# Designing a minibinder for the SCP2 domain-containing protein of unclassified Theionarchaea

Target sequence: MTAEDVYKFLQMIVQQGNKKEDALKIMEEWVGPYHGKVLQVETDGKFYYVIITKKGAKAKEGEYPSPDIIFRAPSDLLMQIFTGRADPIEAIKKWEMVVVGNGHEMVPMNQMIMAIMMGL

Starting binder sequence: SIKLKLKTAEEQFYSIALFLRKSYEIIELGKVEPDDEKKLAKYGMTMKQFLKIAKKFMKMVKSL

Here is the predicted structure of the unmutated complex.
């Protein structure tokens, strides 16, 4: 599994989220008065970010200045986590995955992810 | 109050991890554990609802 596979997964999740009214409502409420919320992914020397706006979400290549949350991990590990073959909690405990950011952003991020997944 | 906020965020993170793990275990491996229905009910899902969603999720991931 490669960094490109991680990017494809981010694109798929964003595309699904943009089709779900309840996910879009969570994005709008999360963004609130801000321009957007940014989830940065750093994997195998590659940089991708998901930007959430009041109009939905987009996945892009590159490094965003001052992201709200950063996920840093090997691409193979991320794909194992996304496919349920590895436990993200164990990965964090073992320092194989690093999550950096404002704890207040984790709640709405998790709500958005759950809304996308439950709306499938 | 701070303790409750951290526990809530942590609980939601565990919920996502559980969904991903059970999607793989049940759909891909065919492994159903005795307490799976109880775990899913915690999130307001029946096994039937979970199977529909998880099958679609795993199909989409495999098509990447």
């Amino acid at each position: 599994m490669t960094a490109e596979d991680v990017y494809k997964f981010l694109q798929m999740i964003v595309q699904q989220g943009n089709k779900k009214e309840d996910a879009l409502k969570i994005m709008e409420e999360w963004v609130g008065p801000y321009h957007g919320k940014v989830l940065q992914v750093e994997t195998d020397g590659k940089f991708y970010y998901v930007i959430i706006t009041k109009k939905g979400a987009k996945a892009k290549e590159g490094e965003y200045p001052s992201p709200d949350i950063i996920f840093r991990a090997p691409s193979d590990l991320l794909m194992q986590i996304f496919t349920g073959r590895a436990d993200p909690i164990e990965a964090i405990k073992k320092w194989e995955m690093v999550v950096v950011g404002n704890g207040h952003e984790m709640v709405p991020m998790n709500q958005m992810i759950m809304a996308i997944m439950m709306g499938l | 109050s701070i303790k409750l906020k951290l526990k809530t965020a942590e609980e939601q993170f565990y919920s996502i991890a559980l969904f991903l793990r059970k999607s793989y275990e049940i759909i891909e491996l065919g492994k159903v554990e005795p307490d799976d229905e109880k775990k899913l009910a915690k999130y307001g899902m029946t096994m039937k609802q979970f199977l529909k969603i998880a099958k679609k999720f795993m199909k989409m991931v495999k098509s990447l």

All structures were predicted by computer, and every outcome was calculated from the modelled interface rather than measured.

## A17L and R21P

The first mutant made two changes in the binder's helix 1, A17L and R21P. Ala17 had rested against target Pro88, while Arg21 grazed target Gly84. The result was a large predicted loss.

Both new residues kept those partners, but binder Phe13 lost target Ile92 and binder Tyr14 lost target Ile89. Proline cannot donate a backbone hydrogen bond and may have disturbed the helix, though the bulkier leucine could also have contributed.

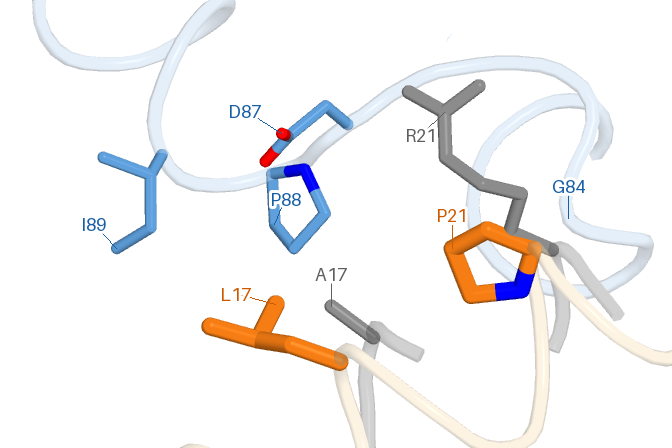
A17L and R21P near target Gly84 and Pro88, with old side chains gray, new ones orange and target residues blue. In every panel, a dashed line is a polar contact in that particular model; the discussion ignores those that don't recur across predictions.

## R21Y and L64D

R21Y replaced the arginine beside target Gly84, and L64D replaced the binder's last residue, which lay against target Lys8 and Phe9. Together they brought a large predicted loss.

Tyr21 remained peripheral, and Asp64 only brushed target Lys8, Phe9 and Met12. A short, charged side chain probably covered this largely nonpolar patch poorly.

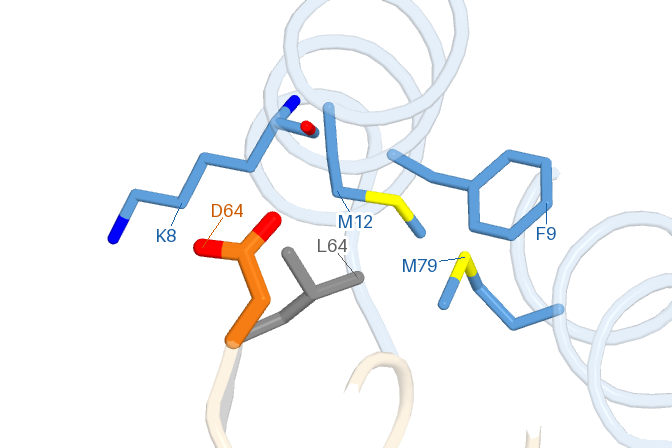
L64D beside target Lys8, Phe9 and Met12.

## K56I and V61H

K56I and V61H altered helix 3. Binder Lys56 had touched target Leu120 near the like charge of target Lys20, and Val61 had met target Phe9. A large predicted loss followed.

The binder could not be placed reliably on the target, so no contacts were available to explain it.

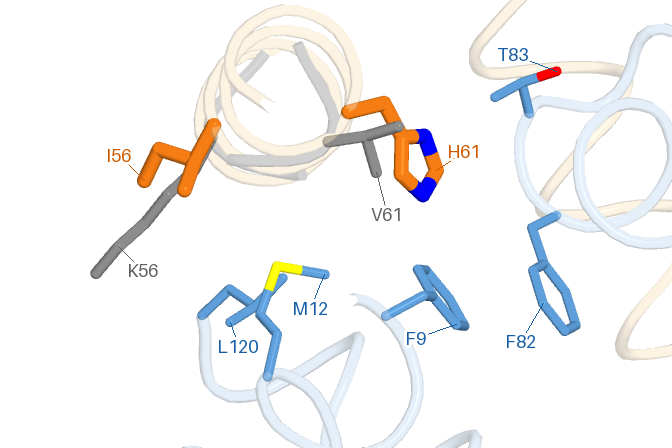
V61H and K56I with target Phe9 and Leu120.

## F57L and V61N

This mutant combined F57L with V61N. Binder Phe57 had reached target Phe9, Met117 and Leu120, sharing Phe9 with Val61. The pair gave a predicted loss.

Leu57 retained only Leu120, and Asn61 met target Thr83 instead. Both had let go of Phe9, suggesting that its ring needed nonpolar cover.

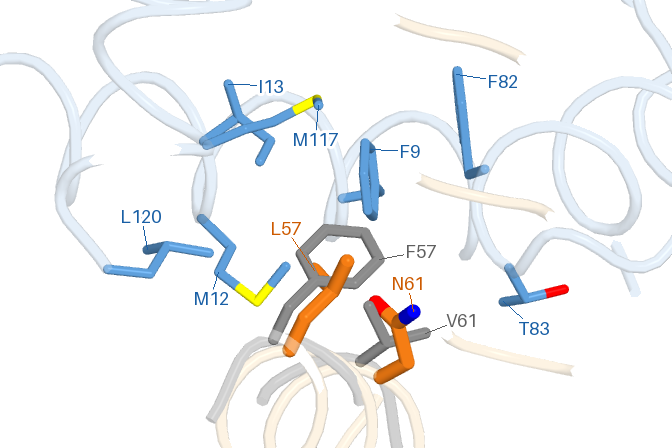
F57L and V61N around target Phe9, Thr83 and Leu120.

## L20I and Y24E

In helix 1, L20I changed a residue lying against target Phe82 and Met117, and Y24E one against the target's Gly84–Arg85 loop. The outcome was a predicted loss.

Ile20 kept Met117 but traded Phe82 for target Thr83 and Gly84. Glu24 kept both loop contacts and formed a salt bridge with Arg85. That charge pair apparently could not offset the altered branching at position 20, the missing ring at 24, or both.

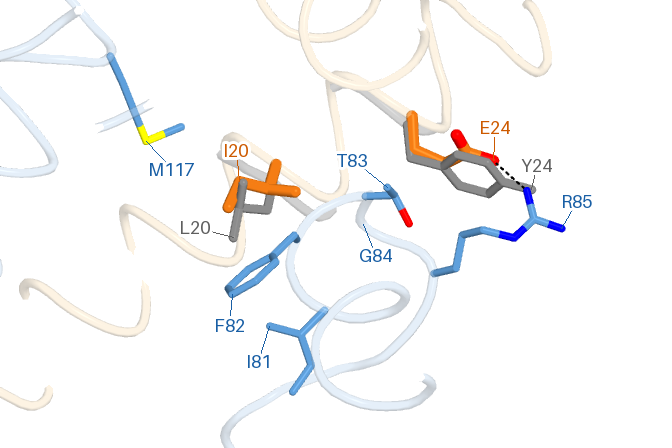
L20I and Y24E near target Phe82, Gly84 and Arg85.

## F13Y and V61I

F13Y added a hydroxyl to the helix 1 ring that touched target Pro88, Ile89 and Ile92, while V61I enlarged a neighbor of target Phe9. The prediction was essentially unchanged, and neither change was kept.

Tyr13 held only Ile89, whereas Ile61 kept Phe9 and added target Thr83. These conservative replacements may each have been tolerated, or their effects may have cancelled.

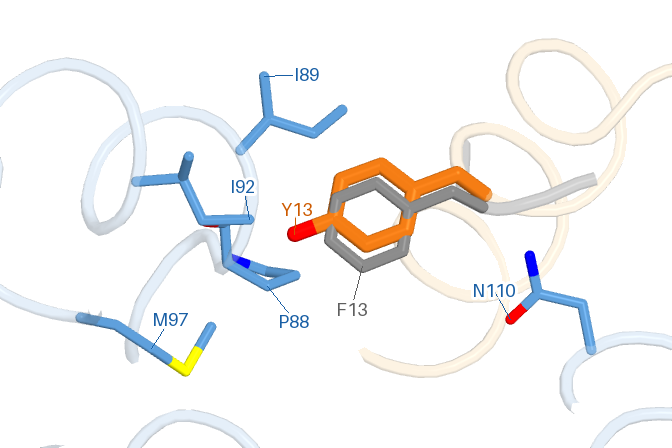
F13Y beside target Pro88, Ile89 and Ile92.

## A9K and S15T

A9K and S15T both fell in helix 1, where Ala9 had a backbone hydrogen bond to target Asn110 and Ser15 skimmed target Met114. Neither gain nor loss was predicted, so the working design stood.

Lys9 met target Met106 without that hydrogen bond, and Thr15 settled against Met114. The added packing perhaps just balanced what was given up.

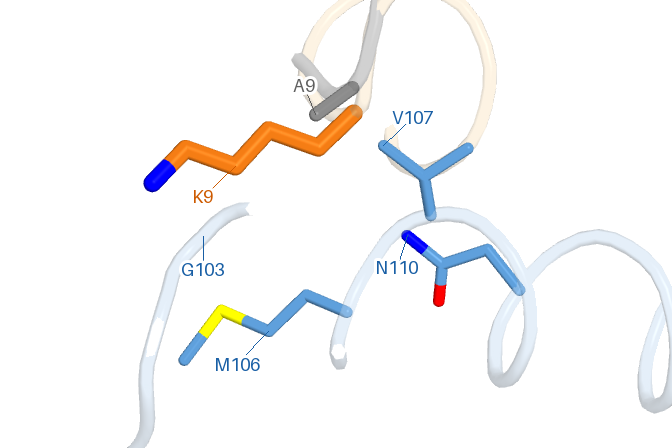
A9K near target Met106 and Asn110.

## F13S and I16Y

F13S removed the ring facing target Pro88, Ile89 and Ile92, and I16Y introduced one where Ile16 had nestled among target Asn110, Ile113 and Met114. The predicted loss was large.

Ser13 hydrogen-bonded to Asn110 but abandoned the hydrophobic patch, and Tyr16 kept only Met114. A polar link was probably a poor exchange for so much packing.

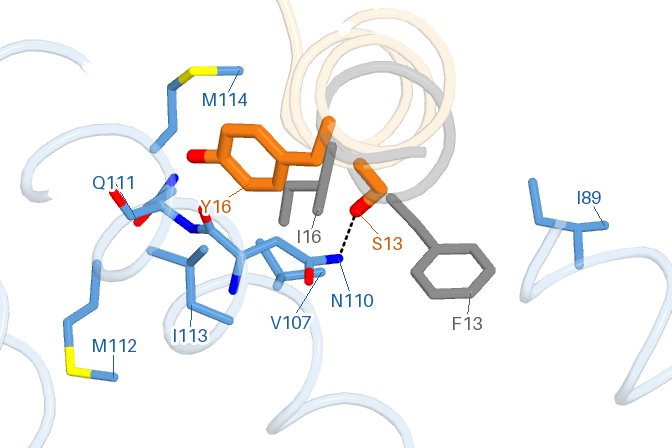
I16Y and F13S with target Ile89, Asn110 and Met114.

## A9H

A9H alone replaced the alanine whose backbone bonded to target Asn110. Predicted binding stayed about level, and the change was not retained.

His9 preserved the bond and reached target Met106. The site seemed to have room for a larger residue, although histidine brought no evident benefit.

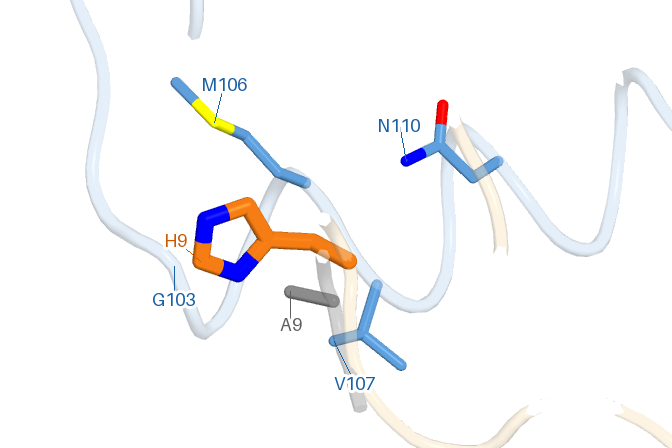
A9H beside target Met106 and Asn110.

## I16L

I16L moved a branch in the side chain contacting target Asn110, Ile113 and Met114. This single change produced a predicted loss.

Leu16 no longer touched Asn110, and binder Leu20 lost target Met117. Because leucine and isoleucine are isomers of similar hydrophobicity, shape was the likely cause.

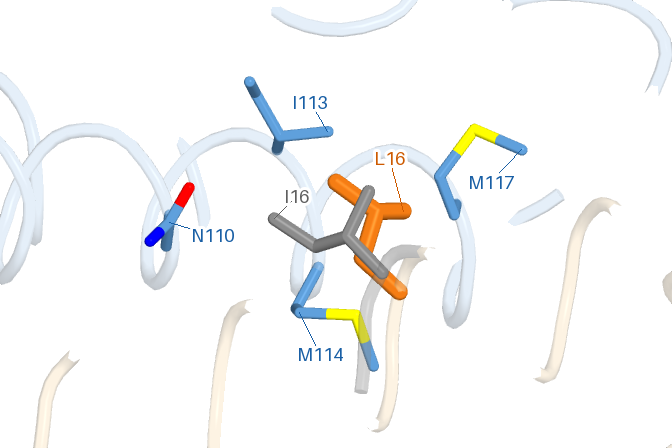
I16L among target Asn110, Ile113 and Met114.

## F19V and L20K

F19V and L20K changed adjacent helix 1 residues that had both touched target Met117, with Leu20 also against target Phe82. The mutant showed a large predicted loss.

No dependable model of the complex emerged. Shrinking one hydrophobic side chain and charging the next plausibly suited this nonpolar surface badly.

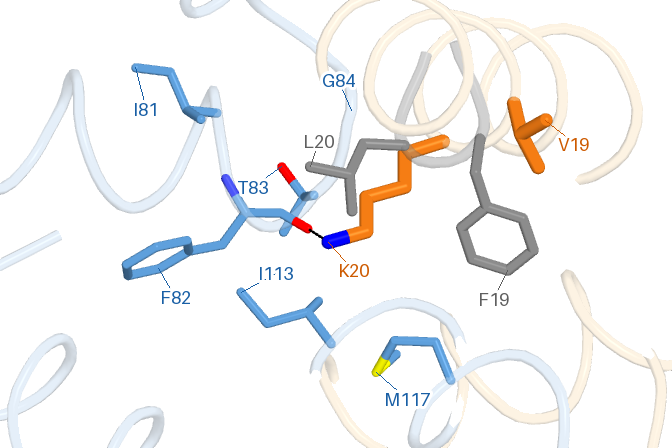
L20K and F19V near target Phe82 and Met117.

## K56M and F57L

K56M removed the positive charge beside target Leu120 and Lys20, while F57L removed the ring contacting target Phe9, Met117 and Leu120. They led to a large predicted loss.

Met56 kept Leu120, and Leu57 kept Phe9 and Leu120 but missed Met117. Both mutants containing Leu57 had lost ground, hinting that an aromatic ring belonged here, though neither tested it alone.

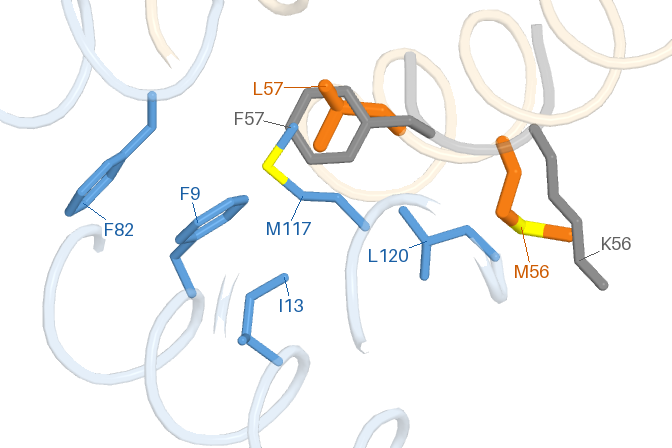
F57L and K56M with target Phe9, Met117 and Leu120.

## L20I and Y24W

L20I was next paired with Y24W. Leu20 had contacted target Phe82 and Met117, and Tyr24 target Gly84 and Arg85. A predicted loss resulted.

Ile20 again exchanged Phe82 for target Thr83 and Gly84, and Trp24 touched only Arg85. Similar losses with very different partners cast suspicion on isoleucine, although tyrosine may also have been preferable at 24.

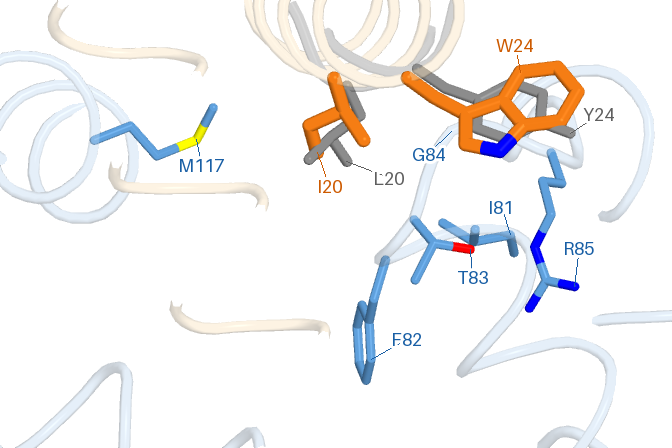
L20I and Y24W near target Phe82, Thr83 and Arg85.

## A17M and Y24D

A17M lengthened the residue against target Pro88, and Y24D shortened the one against target Gly84 and Arg85. The combination registered a predicted loss.

Met17 spread across target Ala86, Asp87 and Pro88, while Asp24 formed a salt bridge with Arg85 but left Gly84. As in the Leu17 mutant, binder Phe13 lost target Ile92, so bulk at 17 may have displaced nearby packing.

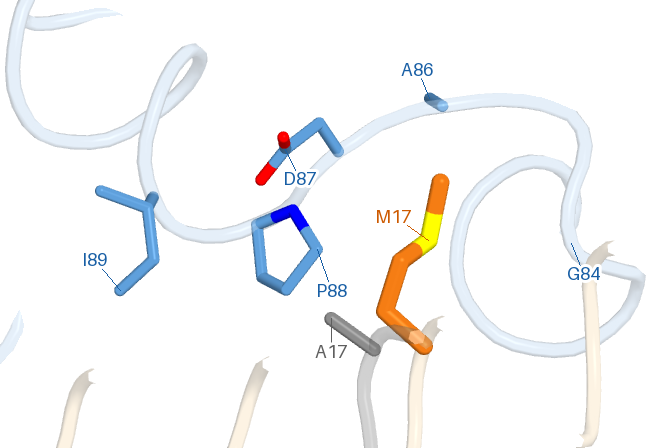
A17M beside target Ala86, Asp87 and Pro88.

## S15F

S15F put an aromatic ring in helix 1 where serine had scarcely reached target Met114. It gave a predicted gain, and this mutant became the working design.

Phe15 lay against target Met114 and Met118, and binder Leu4 also met Met118. Flexible methionine side chains fit well around aromatic rings, which probably outweighed the contacts that binder Leu20 and Val61 lost with target Met117 and Phe9, respectively.

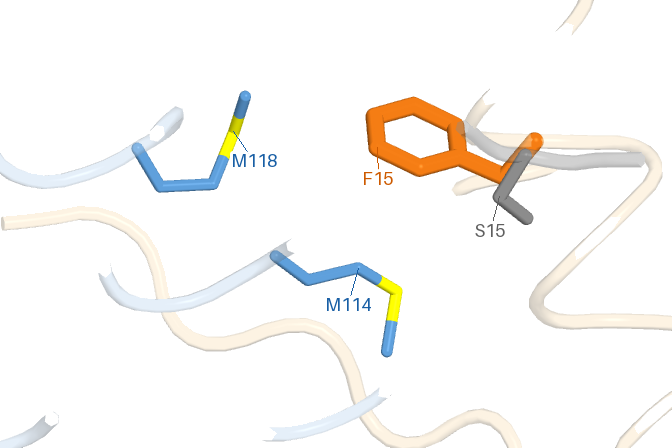
S15F with target Met114 and Met118.

## F15L and R21P

F15L replaced the ring on target Met114 and Met118, and R21P replaced an arginine that now formed a salt bridge with target Asp87. A large loss was predicted.

The binder's placement was too uncertain to read contacts from. Both Pro21 mutants had fared badly, consistent with a disrupted helix, but the leucine's share remained unknown.

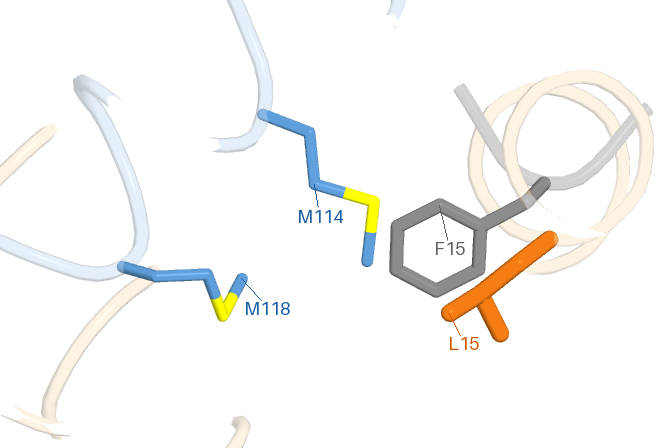
F15L with target Met114 and Met118.

## Y14E and F57Y

Y14E changed a helix 1 neighbor of target Ile89, and F57Y added a hydroxyl to a ring that, in the working design, rested only on target Leu120. The pair yielded a predicted gain and was carried forward.

Both residues kept their partners, and binder Leu20 regained target Met117. Tyr57 also hydrogen-bonded to the backbone of target Phe82. Adding a polar anchor while preserving the ring was a plausible explanation, though Glu14 may have contributed.

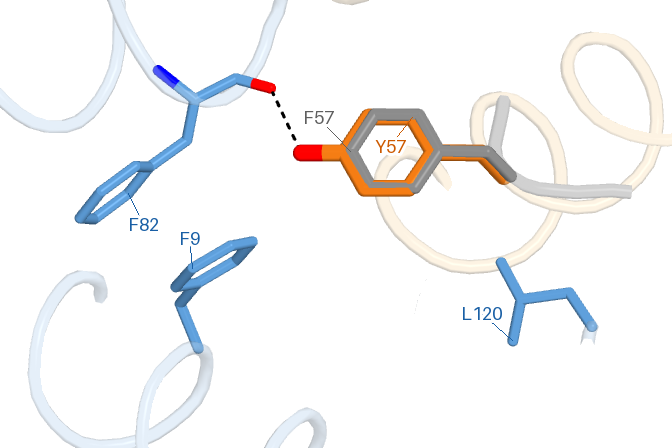
F57Y among target Phe9, Phe82 and Leu120.

## L6A and A9V

L6A trimmed a loop residue that grazed target Met114, and A9V enlarged one now only loosely touching target Met106, Val107 and Asn110. With a predicted gain, both changes entered the working design.

Ala6 stayed marginal, Val9 pressed against Met106, and binder Lys56 regained a hydrogen bond to the backbone of target Leu120. Lysine and histidine at 9 had also reached Met106 without benefit, so that contact alone did not explain the gain. Valine's compact nonpolar shape or the smaller residue at 6 may have helped.

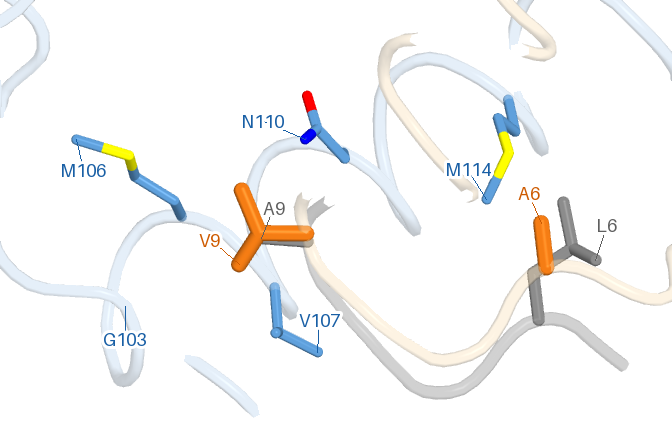
A9V and L6A near target Met106, Asn110 and Met114.

## The resulting design

The best design carried L6A, A9V, Y14E, S15F and F57Y. It showed a large predicted gain over the start, with a confidently modelled interface.

Final sequence: SIKLKAKTVEEQFEFIALFLRKSYEIIELGKVEPDDEKKLAKYGMTMKQFLKIAKKYMKMVKSL

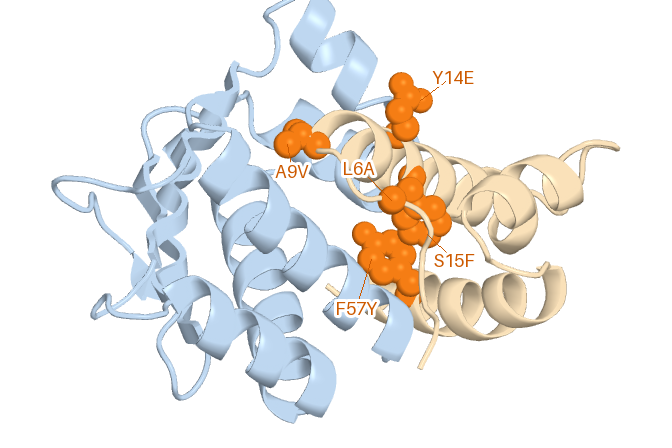
The final complex, with the target pale blue, the binder pale orange and side chains differing from the start as orange spheres.

## What this target wants from a binder

The predictions favored a mostly hydrophobic face across two helices. In helix 1, that meant an aromatic Phe15 on target Met114 and Met118, and the particular branching of Ile16 against target Asn110, Ile113 and Met114. Single changes supported both.

The remaining preferences came mainly from paired changes and were less certain. Helix 1 did best with aromatic residues at 13, 19 and 24, a small one at 17 and leucine at 20, along with valine at 9 paired with alanine in the loop at 6. In helix 3 and the tail, the models favored Tyr57 bonded to the backbone of target Phe82, Lys56 beside target Leu120, and nonpolar residues at 61 and 64 covering target Phe9.

The predictions argued against proline within helix 1, polar or charged replacements at 20, 61 and 64, and removing the rings at 13 or 57. Mutants that traded binder Tyr24 for a salt bridge with target Arg85 were also disfavored.